# Fitting a nanobody to a Nocardia ribosomal protein

The surface this nanobody covers is a stretch of β-strands, a neighbouring loop and the edge of a helix. Valines and prolines give it a nonpolar core, with charged side chains around the rim. It belongs to the sigma 54 modulation/S30EA-like ribosomal protein from Nocardia, and the sequence here may be one domain of that protein. All the structures and binding effects below are computed, and none has been measured.

Target sequence: MQIQVNTDSTITGSADLVQQAEATIGTHLERFADQLTRVEVHLSDQNGAKGGSDDIKCVLEARPAGQPPVVVTHRAGSVEASYTGAAEEMNRLLTSRYGKLRHTKGGESIRHLPVD

Starting nanobody: QVQLQESGGGLVQAGGSLRLSCAASGYSVSDAVMAWYRQAPGKEREFVAAIGIFGGTGYADSVKGRFTISRDNAKNTVYLQMNSLKPEDTAVYYCAADYPESGGNKEYWGQGTQVTVSS

In silico complex, binder last:
Amino acid sequence: MQIQVNTDSTITGSADLVQQAEATIGTHLERFADQLTRVEVHLSDQNGAKGGSDDIKCVLEARPAGQPPVVVTHRAGSVEASYTGAAEEMNRLLTSRYGKLRHTKGGESIRHLPVD
Amino acid sequence: QVQLQESGGGLVQAGGSLRLSCAASGYSVSDAVMAWYRQAPGKEREFVAAIGIFGGTGYADSVKGRFTISRDNAKNTVYLQMNSLKPEDTAVYYCAADYPESGGNKEYWGQGTQVTVSS
């Protein structure tokens, strides 16, 4: 599982920020590491141009092998809270879509994709 | 209201090519995971191709190397270029959008466009 962290011009990216975000997201998604080829993380400040409330947005996209990407968006008052909340939401969505069989290790993989 | 409209389907001989279009209204295609699915008669709907919010693409094994998904943000349209078509590619092709939003994702589907590949 590769994790790529990107910030836009409203957020100062640093090696420490990237390293902390990778560690946090990696921990929350660890049980899906063998199904995910890539996780992309984009951080931005939604109020940066106007000086309003601190509203940091994290968009997190996970790519399961041979499956459509899964995406979540989370907003919080800090950069750390935004990517932590996004990782928690992604864990919840992946658990729902792939079921608890992945959690028990050694079970058969079961895909459940939404069908209208 | 978000709407997706597919076009470009039709009858084509095996080995031929088609390009499907999915025009979106009510939101920007760059803000969603955009995907193509297909459903042949008597079969379940299956994934074909997707393009993520950040431009990464994914394909089903059955179409890799033959199909290409792309996005034109200026026209708010997603394309599926289908080359080297085979009779087993015959299906109704659907465009889908998975749009992330506070409180959960929203999923939108087009009406479908028929692709028929004759042997």

Residues are numbered sequentially along each chain, without an antibody numbering scheme. The nanobody's framework residues Y37 and F47 rest on the target loop around P68, while CDR1 meets target P69 and V71. CDR2 covers the strands around target E61, and CDR3 reaches from target V71 to R97 on the helix.

Each mutant is made from the baseline, the best design so far, and compared with it. The starting nanobody is the first baseline.

## 1. V33W

V33, in the nanobody's CDR1, sits against target P69 and V71. With tryptophan there, the nanobody is predicted to bind far more weakly.

No reliable bound arrangement emerges, so there are no new contacts to inspect. The indole ring is probably too large for a space that suits valine, and V33 stays.

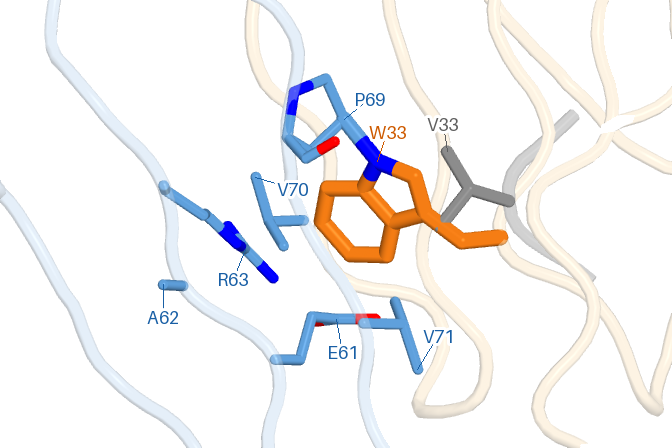
V33W near target P69 and V71, with the old side chain in gray, the new one in orange and target residues in blue. Only one of the repeated predictions is pictured each time, with dashes for its possible hydrogen bonds; the text counts only contacts that most of the models share.

## 2. F54R

In CDR2, F54 lies across target E40, H42, V59 and E61. Swapping it for arginine brings a large predicted loss.

The complex cannot be modelled with confidence. Although the glutamates might seem to invite a positive charge, this patch may prefer a flat ring that covers the valine, the histidine and the glutamates' carbon stems. The baseline keeps F54.

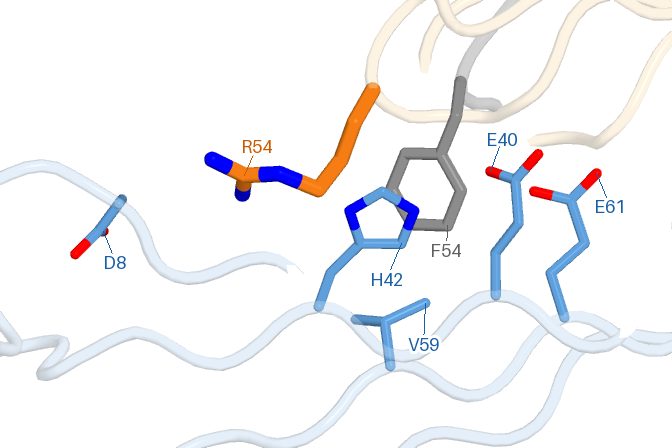
F54R beside target E40, H42, V59 and E61.

## 3. I53V

CDR2's I53 hydrogen-bonds through its backbone to target E61 and leans on target V71. Shortened to valine, it gives a mutant predicted to bind far more tightly, which becomes the baseline.

V53 preserves those contacts and also settles against E61. Elsewhere, nanobody E107 gains a salt bridge to target R97. Valine keeps isoleucine's branched, nonpolar character with one carbon less, which may let the loop seat more comfortably.

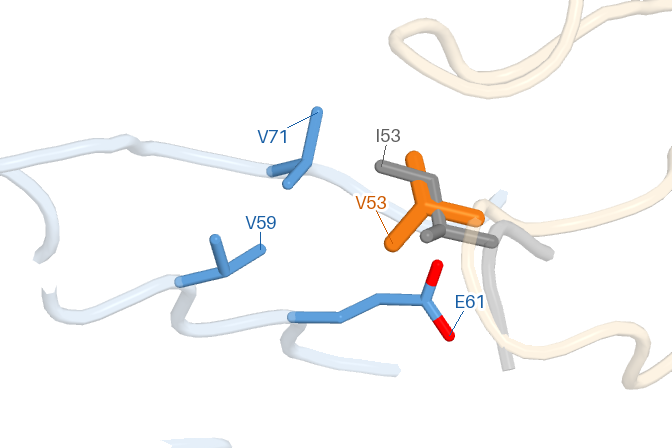
I53V with target V59, E61 and V71.

## 4. G52P+P100R+N105G

G52 in CDR2 only grazes target E61 and P69. In CDR3, P100 rests along target V71, V72 and T73, and N105 hydrogen-bonds to the V71 backbone. The triple mutant is predicted to bind much worse and is set aside.

The nanobody shifts. P52 meets target R63 and P69, while R100 lies on V71 and V72 and forms a backbone hydrogen bond with T73. Nanobody D31 gains a salt bridge to target K57, and the F54 backbone bonds to target E61 and R63.

However, R100 sits near the like charge of target R97, G105 has no lasting contact, and nanobody A50 leaves target P68. These costs may outweigh the new bonds, though the blame cannot be divided among the mutations.

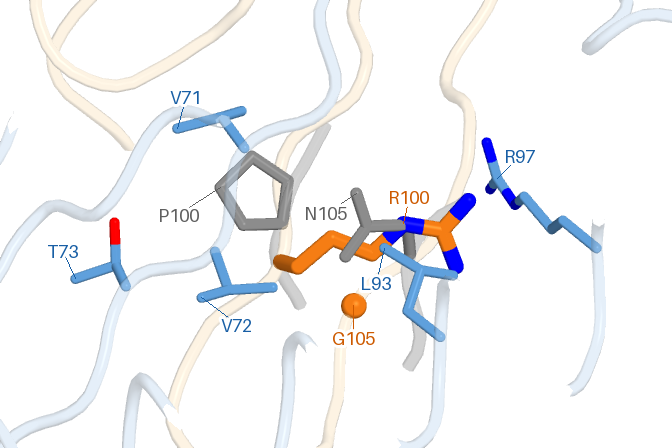
P100R+N105G near target V71, V72, T73, L93 and R97.

## 5. P100G

Here P100, the CDR3 residue lying along target V71 to T73, changes alone to glycine. The result is a predicted loss, so proline remains.

G100 makes a backbone-to-backbone hydrogen bond with target T73, but the ring's packing disappears. The nanobody also moves, and its N105 loses the bond to target V71. Proline likely supplies both nonpolar surface and a stiffness that holds CDR3 in place.

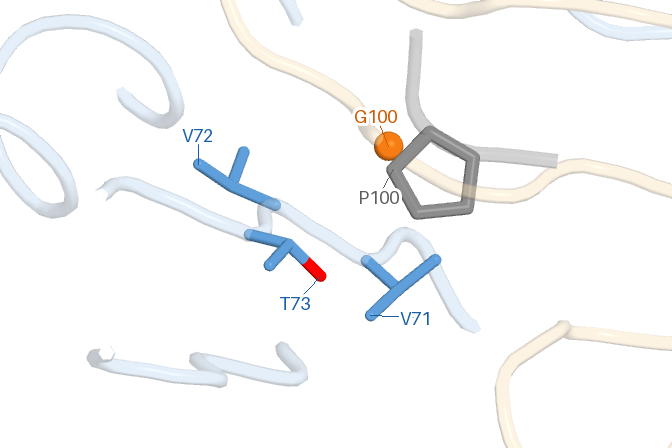
P100G alongside target V71, V72 and T73.

## 6. F54Y+G56R+T57K

These mutations all fall in CDR2, where F54 covers target E40, H42, V59 and E61, and G56 and T57 brush target R63. Predicted binding is far weaker, and the baseline stands.

The mutant has no dependable placement on the target. Added positive charges could repel R63, or the tyrosine hydroxyl could fit poorly, and this combination cannot separate the two ideas.

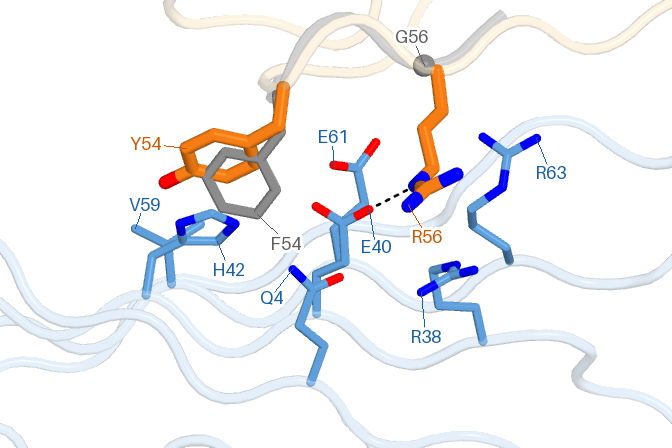
F54Y+G56R with target R38, E40, H42, V59, E61 and R63.

## 7. V33L

Leucine replaces nanobody V33, adding one carbon at the contact with target P69 and V71. This mutant is predicted to bind far worse and is dropped.

As with tryptophan, the bound structure is uncertain. Leucine is nonpolar like valine, so its extra reach or different branching is the likelier problem.

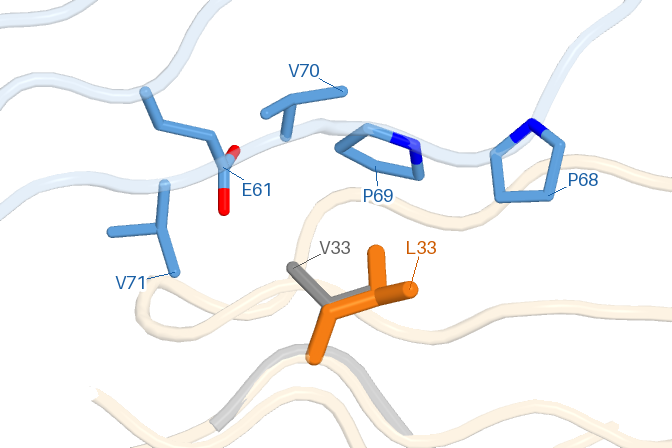
V33L laid onto the earlier design's pose, near target P68, P69, V70 and V71.

## 8. G52N

Nanobody G52, in glancing contact with target E61 and P69, becomes asparagine. A large predicted loss follows, and glycine is retained.

No trustworthy complex is available to explain it. A glycine with little contact can still matter, because it leaves room for close approach and allows backbone angles that other residues find costly. Either could apply here.

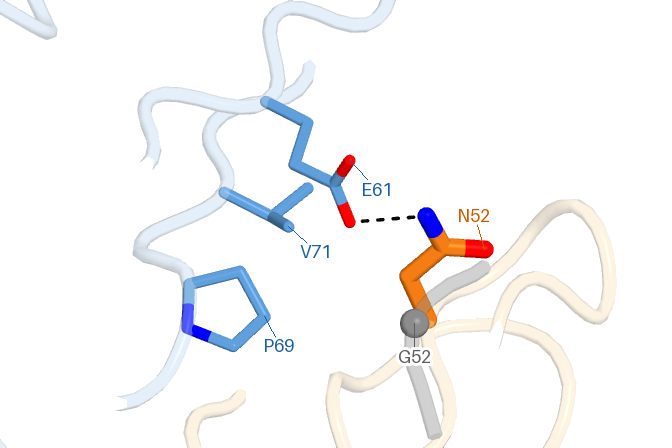
G52N beside target E61, P69 and V71.

## 9. V33Y+G52H+D98Q

This mutant alters every CDR. V33 touches target P69 and V71, G52 skims E61 and P69, and D98 forms a salt bridge with target R97. Together the mutations are predicted to weaken binding greatly, and none is kept.

The nanobody finds no convincing position. Crowding by the rings at 33 and 52 would agree with the single mutants at those sites. Neutral glutamine also cannot form the salt bridge, but its share of the loss is unknown.

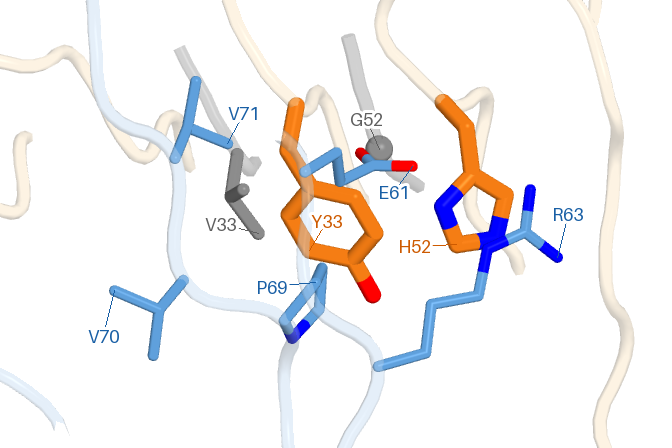
V33Y+G52H near target E61, R63, P69 and V71.

## 10. G52R+G58Y+E107W

In CDR2, G52 lightly touches target E61 and P69, and G58 just reaches target R63. E107 in CDR3 pairs with target R97. With all three enlarged, the nanobody is predicted to bind much more weakly, leaving the baseline unchanged.

The new contacts cannot be assigned reliably. Losing G52 may be enough to explain the result, so it says little about positions 58 and 107.

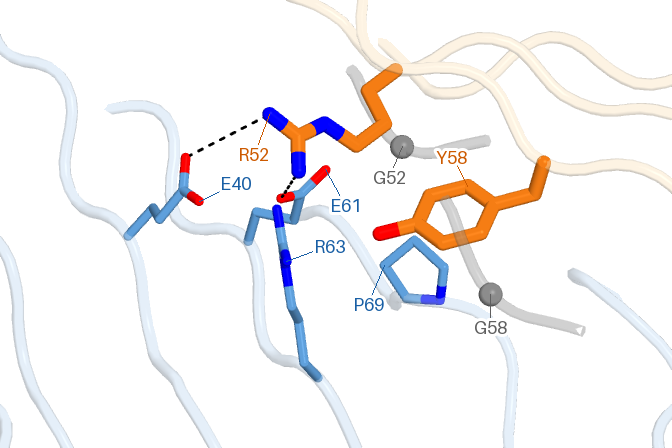
G52R+G58Y with target E40, E61, R63 and P69.

## 11. G52I

Isoleucine puts a nonpolar side chain on nanobody position 52, where glycine grazes target E61 and P69. The predicted loss is large, and G52 stays.

Again no credible binding arrangement appears. Since polar asparagine and nonpolar isoleucine both fare badly alone, space or backbone shape probably matters more than polarity.

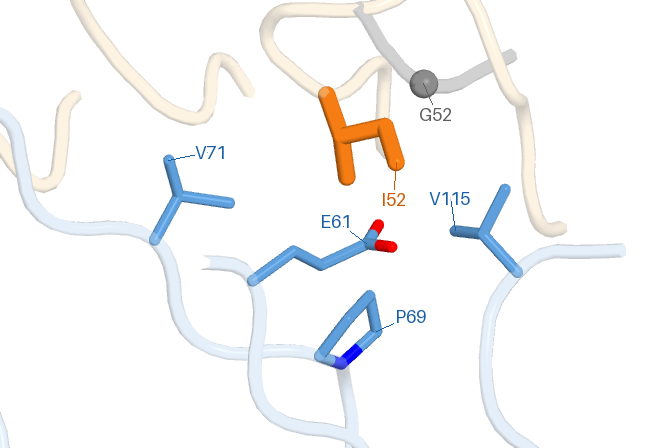
G52I near target E61, P69 and V71.

## 12. G56K

G56 in CDR2 has only a faint contact with target R63. Changing it to lysine leaves predicted binding about the same, and the mutation is not carried forward.

K56 forms a salt bridge with target E40 but also approaches the positive target R38. The attraction and repulsion may roughly cancel.

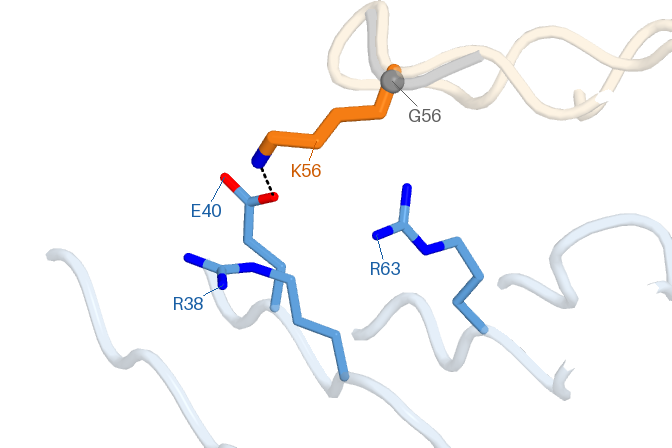
G56K among target R38, E40 and R63.

## 13. T57D+G58E+E107V

CDR2's T57 and G58 sit at the fringe of target R63, while CDR3's E107 has its salt bridge to target R97. This combination is predicted to bind better and becomes the baseline.

The D57 backbone hydrogen-bonds to R63, and E58 forms a salt bridge with that arginine while resting on target G66 and Q67. V107 gives up R97 for target L113 and P114, near the chain's end. The framework joins in: Y37 meets target L113, and W109 touches target V115 and hydrogen-bonds to the P114 backbone.

Negative charge beside R63 and nonpolar surface against the tail are both plausible benefits, but no mutation can be credited individually.

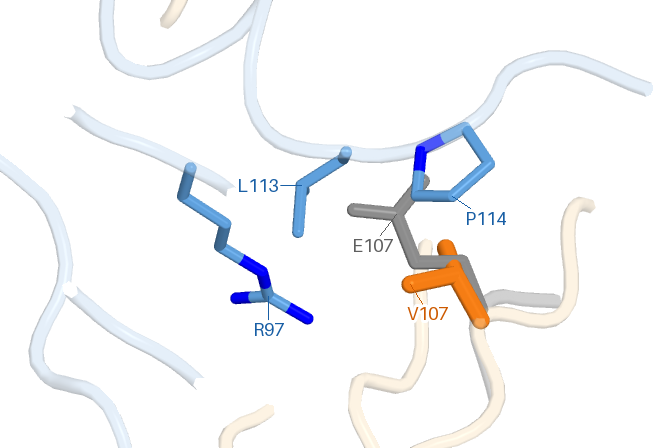
E107V with target R97, L113 and P114.

## 14. E101F

E101 in CDR3 makes no persistent contact with the target. Replacing it with phenylalanine gives a predicted gain, and the mutation joins the baseline.

F101 has no persistent contact either, and nanobody V33 loses a contact with target V70. The contacts do not explain this improvement.

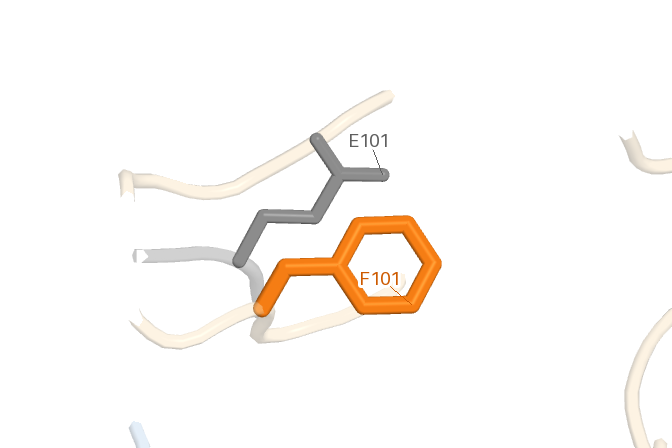
E101F, with no target residue close enough to be drawn.

## 15. F54T

Small, polar threonine replaces the nanobody's F54 ring over target E40, H42, V59 and E61. The mutant is predicted to bind more weakly, so phenylalanine stays.

T54 still touches E40, H42 and E61, and it hydrogen-bonds to E61 through both backbone and side chain. It no longer reaches V59. The new bonds apparently do not repay the loss of the ring's broad nonpolar cover.

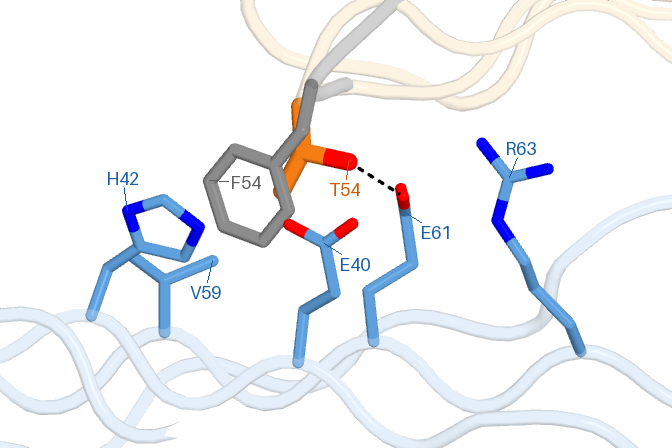
F54T beside target E40, H42, V59 and E61.

## 16. V53N+F54Y+E58L

Within CDR2, V53 touches target V71 and bonds through its backbone to E61, while F54 covers the patch around target V59. E58 pairs with target R63 and hydrogen-bonds to the G66 backbone. Mutating them together produces a large predicted loss, and the baseline holds.

The modelled complex is too uncertain to read. Asparagine brings polarity to a nonpolar contact, and leucine removes a charge pair. Tyrosine at 54 appears only in combinations, so its own effect is unresolved.

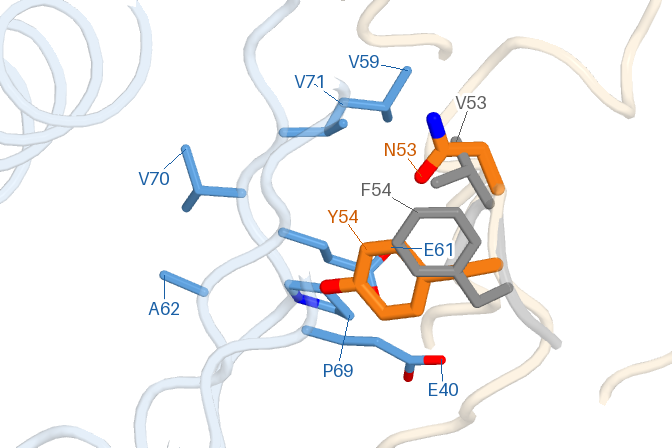
V53N+F54Y laid onto the earlier design's pose, near target E40, V59, E61 and V71.

## What this target wants

The best design is mutant 14, which carries I53V+T57D+G58E+E101F+E107V. It is predicted to bind far better than the starting nanobody, and its interface is modelled with confidence.

Final sequence: QVQLQESGGGLVQAGGSLRLSCAASGYSVSDAVMAWYRQAPGKEREFVAAIGVFGGDEYADSVKGRFTISRDNAKNTVYLQMNSLKPEDTAVYYCAADYPFSGGNKVYWGQGTQVTVSS

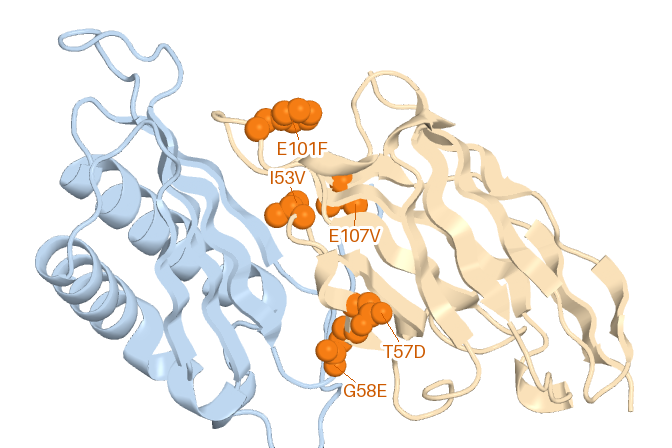
The whole final complex, with the target in pale blue, the nanobody in pale orange and the side chains that differ from the start as orange spheres.

Around target P69 and V71, the predictions favor compact nanobody residues: valines at 33 and 53, glycine at 52 and proline at 100. Over target V59 and H42, they favor phenylalanine at 54 above arginine or threonine. Nanobody F47 and A50 cover target P68, and N105 bonds to the target V71 backbone.

At the rim, the favored design meets the target's arginines with acids, placing D57 and E58 by R63 and D98 by R97. Its V107, Y37, R45 and W109 hold the target's tail from H112 to V115, largely through packing. The mutations at 57, 58 and 107 are supported only as a group, and F101 is favored without a clear structural reason.

The predictions argue against enlarging nanobody V33, giving G52 a side chain, or removing the rings of F54 and P100. No mutant with an added lysine or arginine improves predicted binding, perhaps in part because the target's acids have basic neighbours. Extra hydrogen bonds also appear to be a poor trade here when they cost close nonpolar contact.